# Editing a minibinder against a Priestia thermonuclease

The starting design is a helical minibinder of 85 residues that meets its target, a thermonuclease family protein from Priestia, through its third and fourth helices. All structures and effects described here come from computation, with none measured in the laboratory.

Target sequence, possibly one domain of the protein: MEIQDNYIRHIYEIVDVHDGDTIKAIVELGYNQLGRIKFRFKAINTAEVGKEKKQSELRVKLANDAKAYVQEKIMNHEVRVYSEKFKEAGFSRYEGTIYYLDNGEWINLNEELLAIGLAQKYYLGASKDFGEFK

Starting binder: DRTRRAERAFERVFDEGGEGMDEYRRDMRRALRGDERAYRRLLRLGFRIYRRLDEEERENFEAASREFNRLYREALREARRAARQ

Backbone model:
Amino acid sequence: MEIQDNYIRHIYEIVDVHDGDTIKAIVELGYNQLGRIKFRFKAINTAEVGKEKKQSELRVKLANDAKAYVQEKIMNHEVRVYSEKFKEAGFSRYEGTIYYLDNGEWINLNEELLAIGLAQKYYLGASKDFGEFK
Amino acid sequence: DRTRRAERAFERVFDEGGEGMDEYRRDMRRALRGDERAYRRLLRLGFRIYRRLDEEERENFEAASREFNRLYREALREARRAARQ
């Protein structure tokens, strides 16, 4: 029998969808424990939903589309998160790969957002130029 | 014109041809006229295609999808402006 170290967590409740790459959720931790965790979608950026004075109309539209897409998927499906603690360059946060169940298949939402053009790949040290979302 | 720009964006992905290509092109044309239901179908079909691609093809597909969103956004603006007139 193989024992796997599994970081998949059941989402008990979605508290907030802040934008297309950030959510707050209450997750089941086992042993009847719940945790309130803010997850950053791993390895991707979406356009920001914000009040920035110099946002292009396209960027605002893409930001709203990404947020709405994430809301629709996680509010209308069973959701799981593969949770990781990110720590780099003095920065610490929880990151997640978000899966939702659709027609018997677990869909990787992080990957789907990339595929449909609502997210870009992101890694520490990469350019933060979001020009392609302009 | 926007349909041709969209097809060029996906050219490296669609060169192989397939049964879904006519449906994909049809939904592209409809979406570029402002049809949101066509756009949603395109996203679903596109993701199905994407999942079967290798890493380089996926990177190309991602870039093409971002370009398509720009074209779609332009099409929506034009459709809304035309409806007000």

The binder's third helix lays Leu43, Phe47 and Tyr50 against the target helix running from Glu111 to Ile116. Its fourth helix hydrogen-bonds to the backbone where that target helix ends, then continues toward the target's Leu58 and Lys61. Around the edge, binder residues Arg51, Arg58, Glu59 and Arg77 form salt bridges.

Each step applies several edits to the best design so far, called the reference, and compares the result with it.

## Step 1: S65H, N69L, R77K

Binder Ser65 hydrogen-bonds to the backbone of target Ala115, and binder Asn69 to that of Ile116 and Gly117. The binder's Arg77 pairs with the target's Glu57.

These edits are predicted to impair binding severely, and no reliable pose emerges. Lysine keeps the positive charge, so the likelier causes are histidine's bulk and leucine's inability to hydrogen-bond through its side chain.

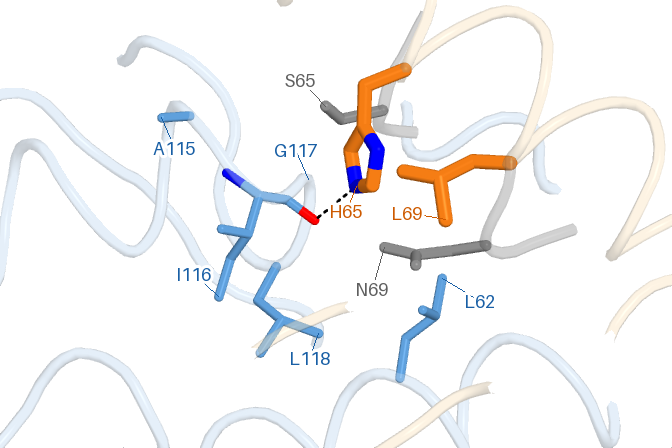
S65H and N69L near target Ala115, Ile116 and Gly117, with old side chains in gray, new ones in orange and target residues in blue. These views use one predicted model apiece and draw its polar contacts as dashes; some don't hold up in repeat predictions, and the text doesn't count them.

## Step 2: L43Q, R58E, R73P

On the binder, Leu43 rests on target Ile116, Arg58 pairs with target Glu111, and Arg73 lies along target Leu58 and Lys61.

Predicted binding falls sharply, leaving the binder's placement uncertain. Each edit could contribute: glutamine makes a hydrophobic contact polar, glutamate turns attraction into repulsion, and proline disrupts helices.

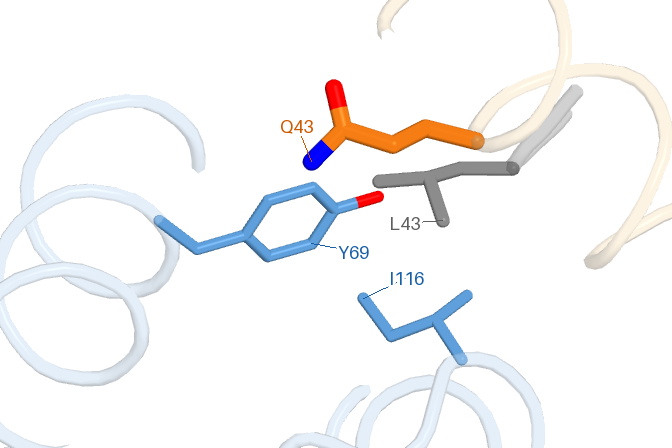
L43Q, laid onto the reference pose, beside target Tyr69 and Ile116.

## Step 3: L43Y, F47Y, R77L

Binder Phe47 covers target Ile107, Glu111, Glu112 and Ala115. The other two edits replace the leucine on target Ile116 and the arginine paired with target Glu57.

The combination is predicted to impair binding. The binder's new Tyr43 reaches target Tyr69, but its Tyr47 loses target Ala115, and its Leu77 lies against target Glu57 and Leu58 without a salt bridge. The added packing apparently does not repay these losses.

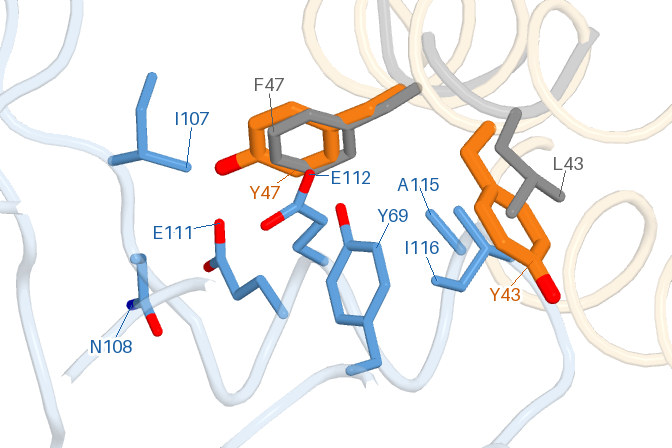
L43Y and F47Y among target Tyr69, Ile107, Glu112, Ala115 and Ile116.

## Step 4: F61W, E62L, R73V

Binder Phe61 sits on target Ala115 and binder Glu62 on target Leu114, while binder Arg73 spans target Leu58 and Lys61.

Binding is predicted to weaken. The tryptophan adds a hydrogen bond to target Ala115's backbone and the leucine keeps Leu114, but the short valine reaches only Leu58. Despite some gains elsewhere, binder Ser65 and Arg66 lose their packing on target Ile116 and Gly117, which suggests a poorer fit at the center.

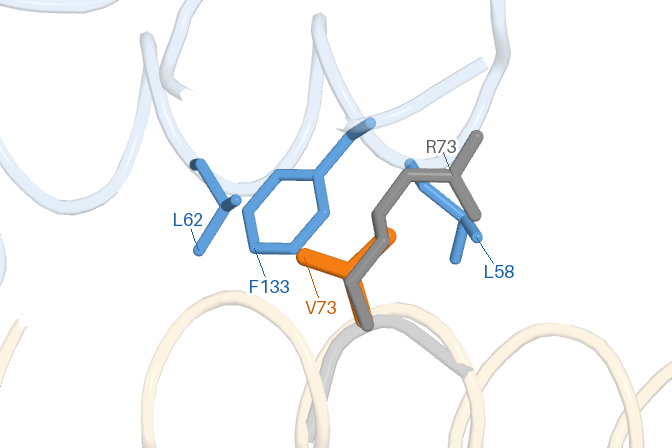
R73V near target Leu58, Leu62 and Phe133, with the old binder laid onto the new pose.

## Step 5: R5E, R12F, E67R

The binder's Arg5 and Arg12 lie in its first helix and Glu67 in its fourth. None makes steady contact with the target.

This set is predicted to improve binding, and the variant becomes the reference. The new side chains make no steady contact either, so the interface does not explain the gain. An effect on the binder's own fold or charge distribution is possible.

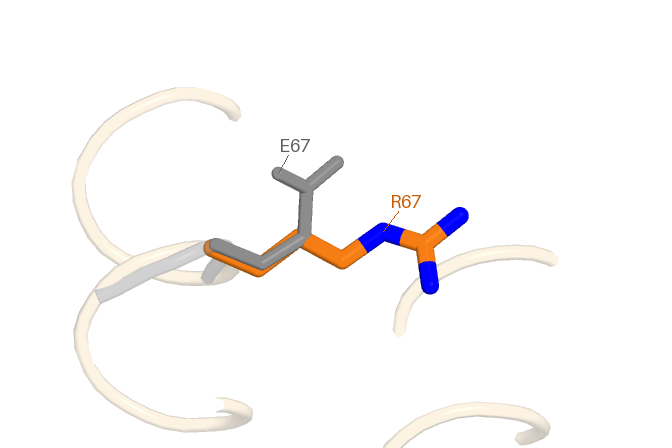
E67R, with no target residue near enough to be drawn.

## Step 6: E59M, F61W, E62I

In this reference, binder Glu59 pairs with target Lys121, binder Phe61 only grazes target Ala115, and binder Glu62 rests on target Leu114.

A large drop in binding is predicted. The tryptophan again bonds to target Ala115's backbone, the isoleucine keeps Leu114, and two more hydrogen bonds appear elsewhere, but the methionine hardly reaches Lys121. Removing two acidic groups near that lysine may cost more than the new bonds return.

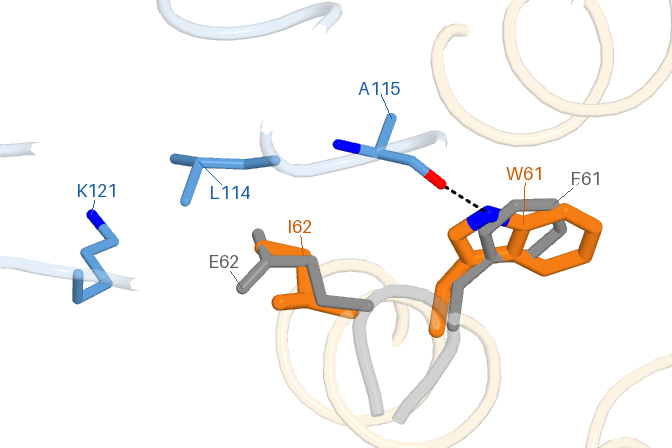
F61W and E62I beside target Leu114, Ala115 and Lys121.

## Step 7: L43A, F61W, N69K

The binder residues replaced are Leu43, on target Ile116; Phe61, at the edge of target Ala115; and Asn69, bonded to the target backbone.

The edits are predicted to impair binding greatly, and the complex cannot be modelled with confidence. The tryptophan kept a pose in steps 4 and 6, so suspicion falls on the alanine, which covers little, and the lysine, which brings a long, charged chain to a close contact.

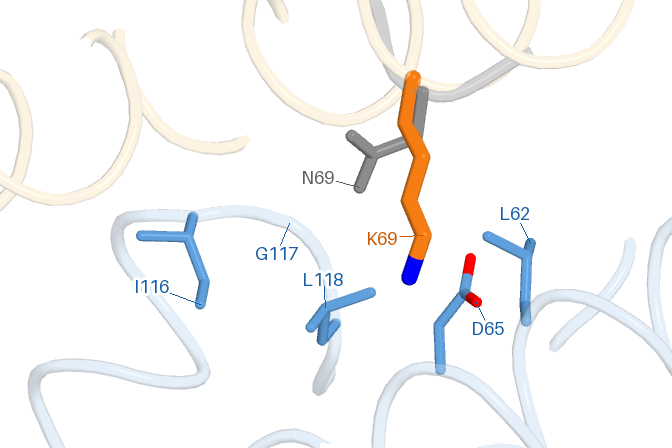
N69K, laid onto the reference pose, near target Leu62, Asp65, Ile116, Gly117 and Leu118.

## Step 8: F61K, S65L, R66E

Binder Phe61 and Ser65 both meet target Ala115, while binder Arg66 lies on target Gly117, Gln120 and Phe133.

The variant is predicted to bind far more weakly and has no dependable pose. As in step 1, a bulkier residue replaces the serine and may crowd the target backbone, though the two charge changes could also be responsible.

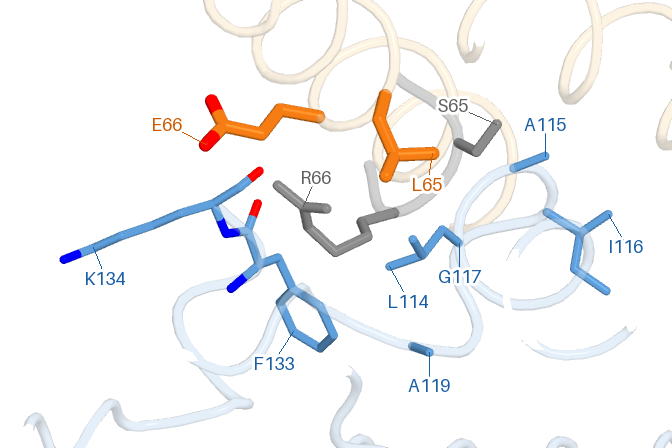
S65L and R66E, laid onto the reference pose, near target Ala115, Ile116, Gly117 and Phe133.

## Step 9: L43A, F47R, S65N

The binder's Leu43, Phe47 and Ser65 together surround the target's Ala115 and Ile116.

Here the prediction is a severe loss of binding, with no settled position for the binder. Arginine might seem suited to the target's nearby glutamates, but replacing the ring while shortening the leucine probably strips away too much hydrophobic cover. Asparagine, though polar, is also larger than serine.

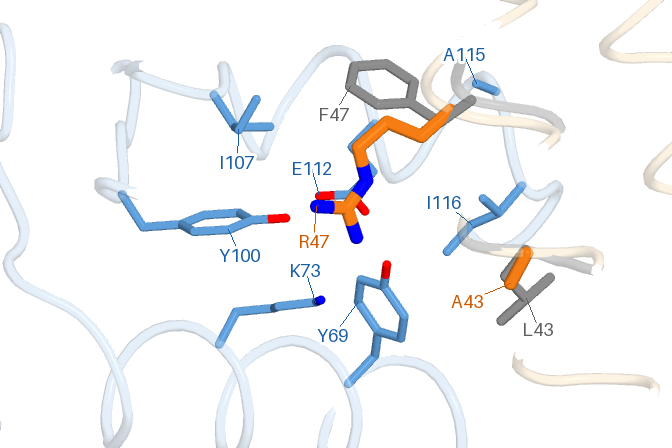
F47R and L43A, laid onto the reference pose, near target Tyr69, Ile107, Glu112, Ala115 and Ile116.

## Step 10: F14L, R44E, E62Q

Binder Phe14 and Arg44 have no steady target contacts, and binder Glu62 lies against target Leu114.

Together the edits are predicted to improve binding, giving a new reference with a shifted pose. The binder's Leu14 stays out of the interface and its Gln62 keeps target Leu114. Its Glu44 pairs with target Lys73, although target Glu72 and Glu112 are also close.

Elsewhere, binder Glu36 gains a salt bridge to target Lys61, binder Tyr50 hydrogen-bonds to target Glu111, and binder Arg73 reaches target Leu62. Some contacts go, including binder Arg58's salt bridge. The gain may come from this overall reseating and cannot be assigned to one edit.

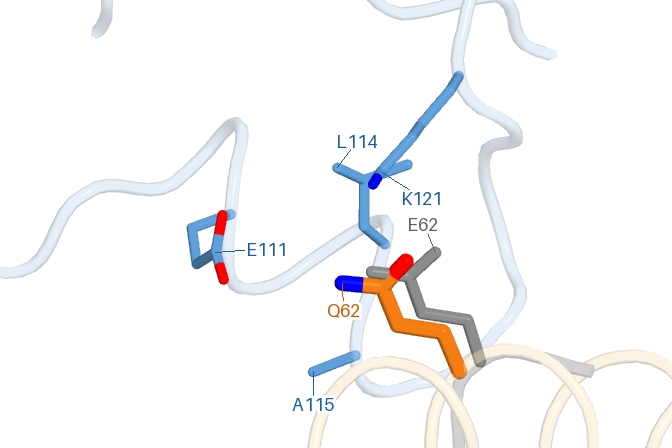
E62Q among target Glu111, Leu114, Ala115 and Lys121.

## Step 11: Y50G, F61Q, Y72Q

Binder Tyr50 now bonds to target Glu111 and, like binder Phe61, packs against target Ala115. Binder Tyr72 just brushes target Lys61 and Asp65.

Removing all three rings is predicted to impair binding drastically, and no convincing pose remains. Glycine is a likely contributor, since it erases the tyrosine's contacts and tends to destabilize helices.

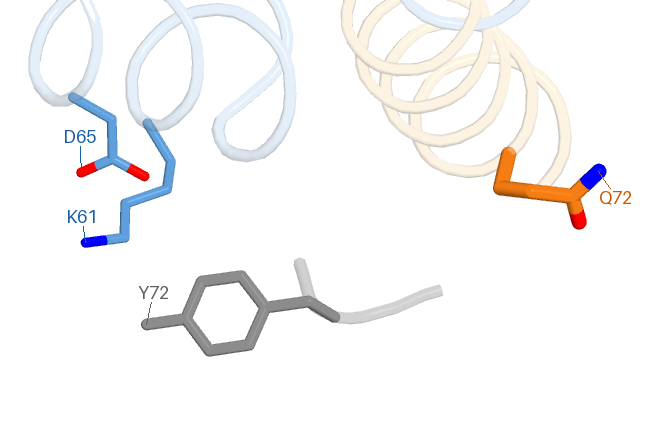
Y72Q, laid onto the reference pose, near target Lys61 and Asp65.

## Step 12: E16R, L42F, A63R

The binder's Glu16, Leu42 and Ala63, in its first, third and fourth helices, all lack steady target contact.

Predicted binding declines. The replacements also stay clear of the target, yet binder Glu36 loses its salt bridge, and binder Arg73 trades packing on target Leu62 for a salt bridge with Asp65. The effect appears indirect, and its cause is unclear.

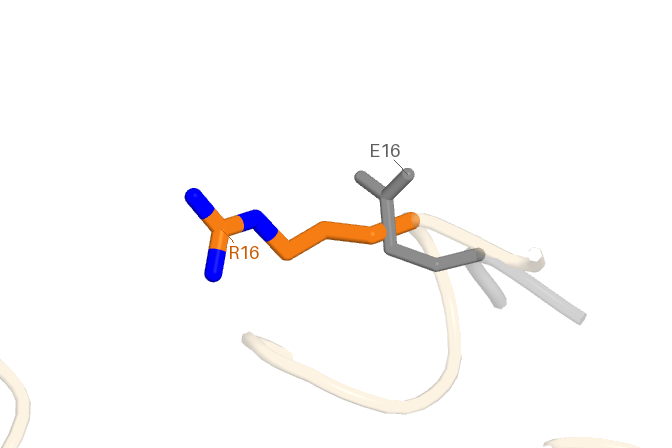
E16R, which has no target residue close enough to show.

## Step 13: E44I, N69S, E74Y

Binder Glu44 pairs with target Lys73, binder Asn69 makes its two backbone hydrogen bonds, and binder Glu74 skims target Leu58.

These edits are predicted to leave binding about unchanged, so the reference stays. The isoleucine makes no steady contact and the serine loses both hydrogen bonds, but the tyrosine packs on target Leu58 and binder Arg58 regains its salt bridge. Gains and losses may cancel. Evidently neither the glutamate nor the asparagine is indispensable.

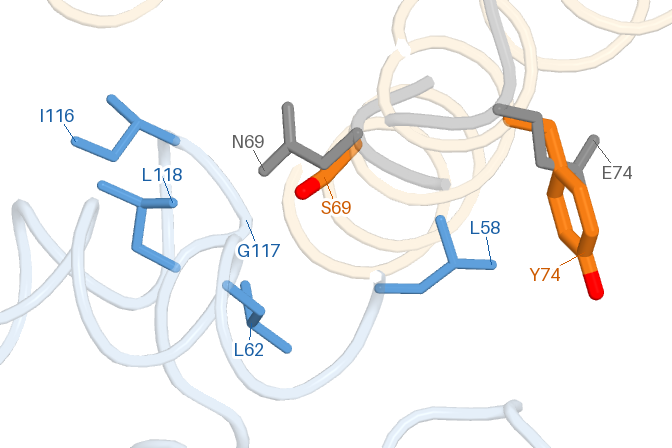
N69S and E74Y near target Leu58, Leu62, Ile116, Gly117 and Leu118.

## Step 14: L43W, E59M, S65I

Binder Leu43 now touches target Tyr69 as well as Ile116. Binder Glu59 pairs with target Lys121, and binder Ser65 bonds to target Ala115's backbone.

The result is a steep predicted loss of binding. The tryptophan extends its reach to target Asp65 and Leu118, but the methionine loses Lys121, and the isoleucine packs on Ile116 without the serine's hydrogen bond. Binder Asn69 also loses its bond to Ile116, suggesting that the added bulk disturbs the close fit.

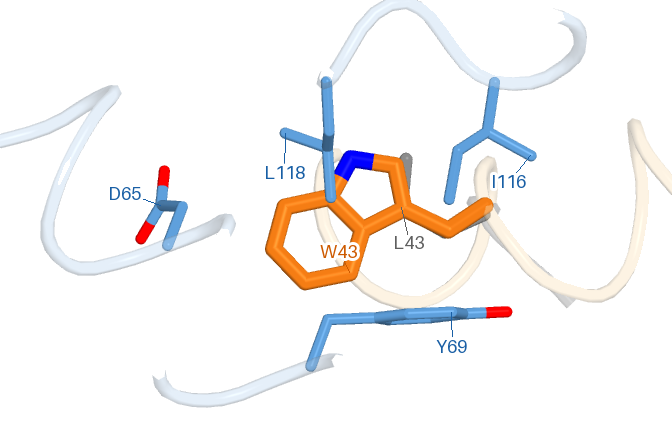
L43W against target Asp65, Tyr69, Ile116 and Leu118.

## Step 15: E44L, F61W, R67Q

Binder Glu44 faces target Lys73 and two glutamates, binder Phe61 packs on target Ala115, and binder Arg67 has no steady partner.

This trio is predicted to impair binding. The tryptophan makes its familiar backbone bond, while the leucine and glutamine make no steady contact. Binder Glu36 loses its salt bridge, and packing on target Leu58 and Leu62 thins. Since step 13 tolerated losing the glutamate, that loss alone seems an insufficient explanation.

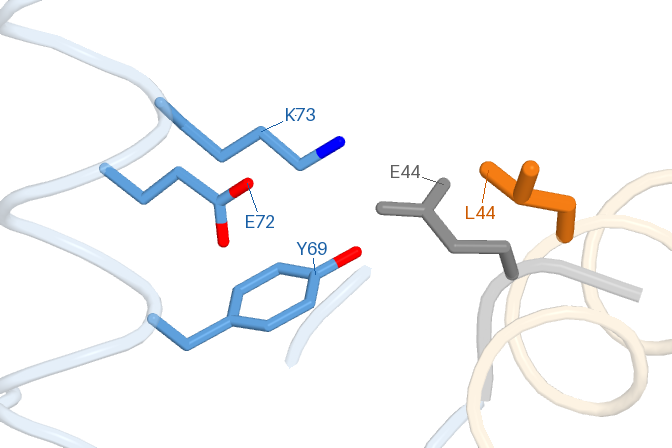
E44L near target Tyr69, Glu72 and Lys73.

## Step 16: F47A, Y50E, R66A

Binder Phe47 covers target Ile107, Glu112 and Ala115, binder Tyr50 holds target Glu111 and Ala115, and binder Arg66 rests on target Gly117.

Binding is predicted to suffer heavily. The binder adopts a different pose in which none of the new residues steadily touches the target. The alanines probably remove too much surface, while the glutamate would face target Glu111 in the old pose.

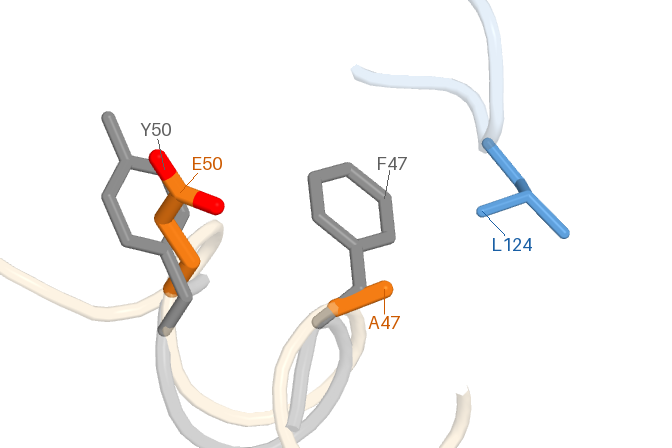
F47A and Y50E, with the old binder laid onto the new pose and target Leu124 drawn.

## What this target wants from a binder

The best design is the reference from step 10, carrying R5E, R12F, F14L, R44E, E62Q and E67R. It has a confidently modelled interface and is predicted to bind far better than the start.

Final binder: DRTREAERAFEFVLDEGGEGMDEYRRDMRRALRGDERAYRRLLELGFRIYRRLDEEERENFQAASRRFNRLYREALREARRAARQ

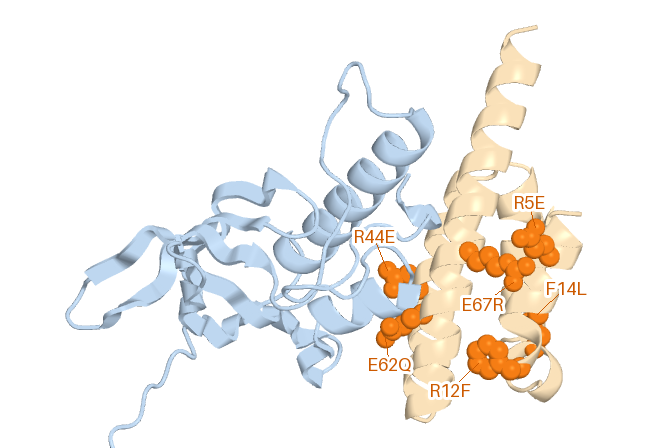
The final complex, with the target in pale blue, the binder in pale orange and side chains that differ from the start as orange spheres.

Because edits always came in groups, preferences at single positions are inferences. The predictions favor hydrophobic cover around target Ala115 and Ile116: a medium-sized leucine at binder position 43, phenylalanine at 47 and 61, and at 50 a tyrosine that can also bond to target Glu111. Beside the target backbone they favor a small hydrogen-bond donor at binder position 65, where every replacement of serine came with a large predicted loss, and a compact polar residue at 69.

At the rim, the predictions favor binder glutamates at 36 and 59, facing target Lys61 and Lys121, a polar residue at 62, and long arginines at 66 and 73. Positions outside the interface also deserve testing, as they can move predicted binding either way.

The predictions argue against shrinking or charging the central hydrophobic residues, crowding binder position 65, and putting proline or glycine in the contact helices. They also caution against choosing a large side chain just for its extra contacts: tryptophan at binder position 61 repeatedly adds a hydrogen bond, yet every variant carrying it is predicted to bind more weakly than its reference.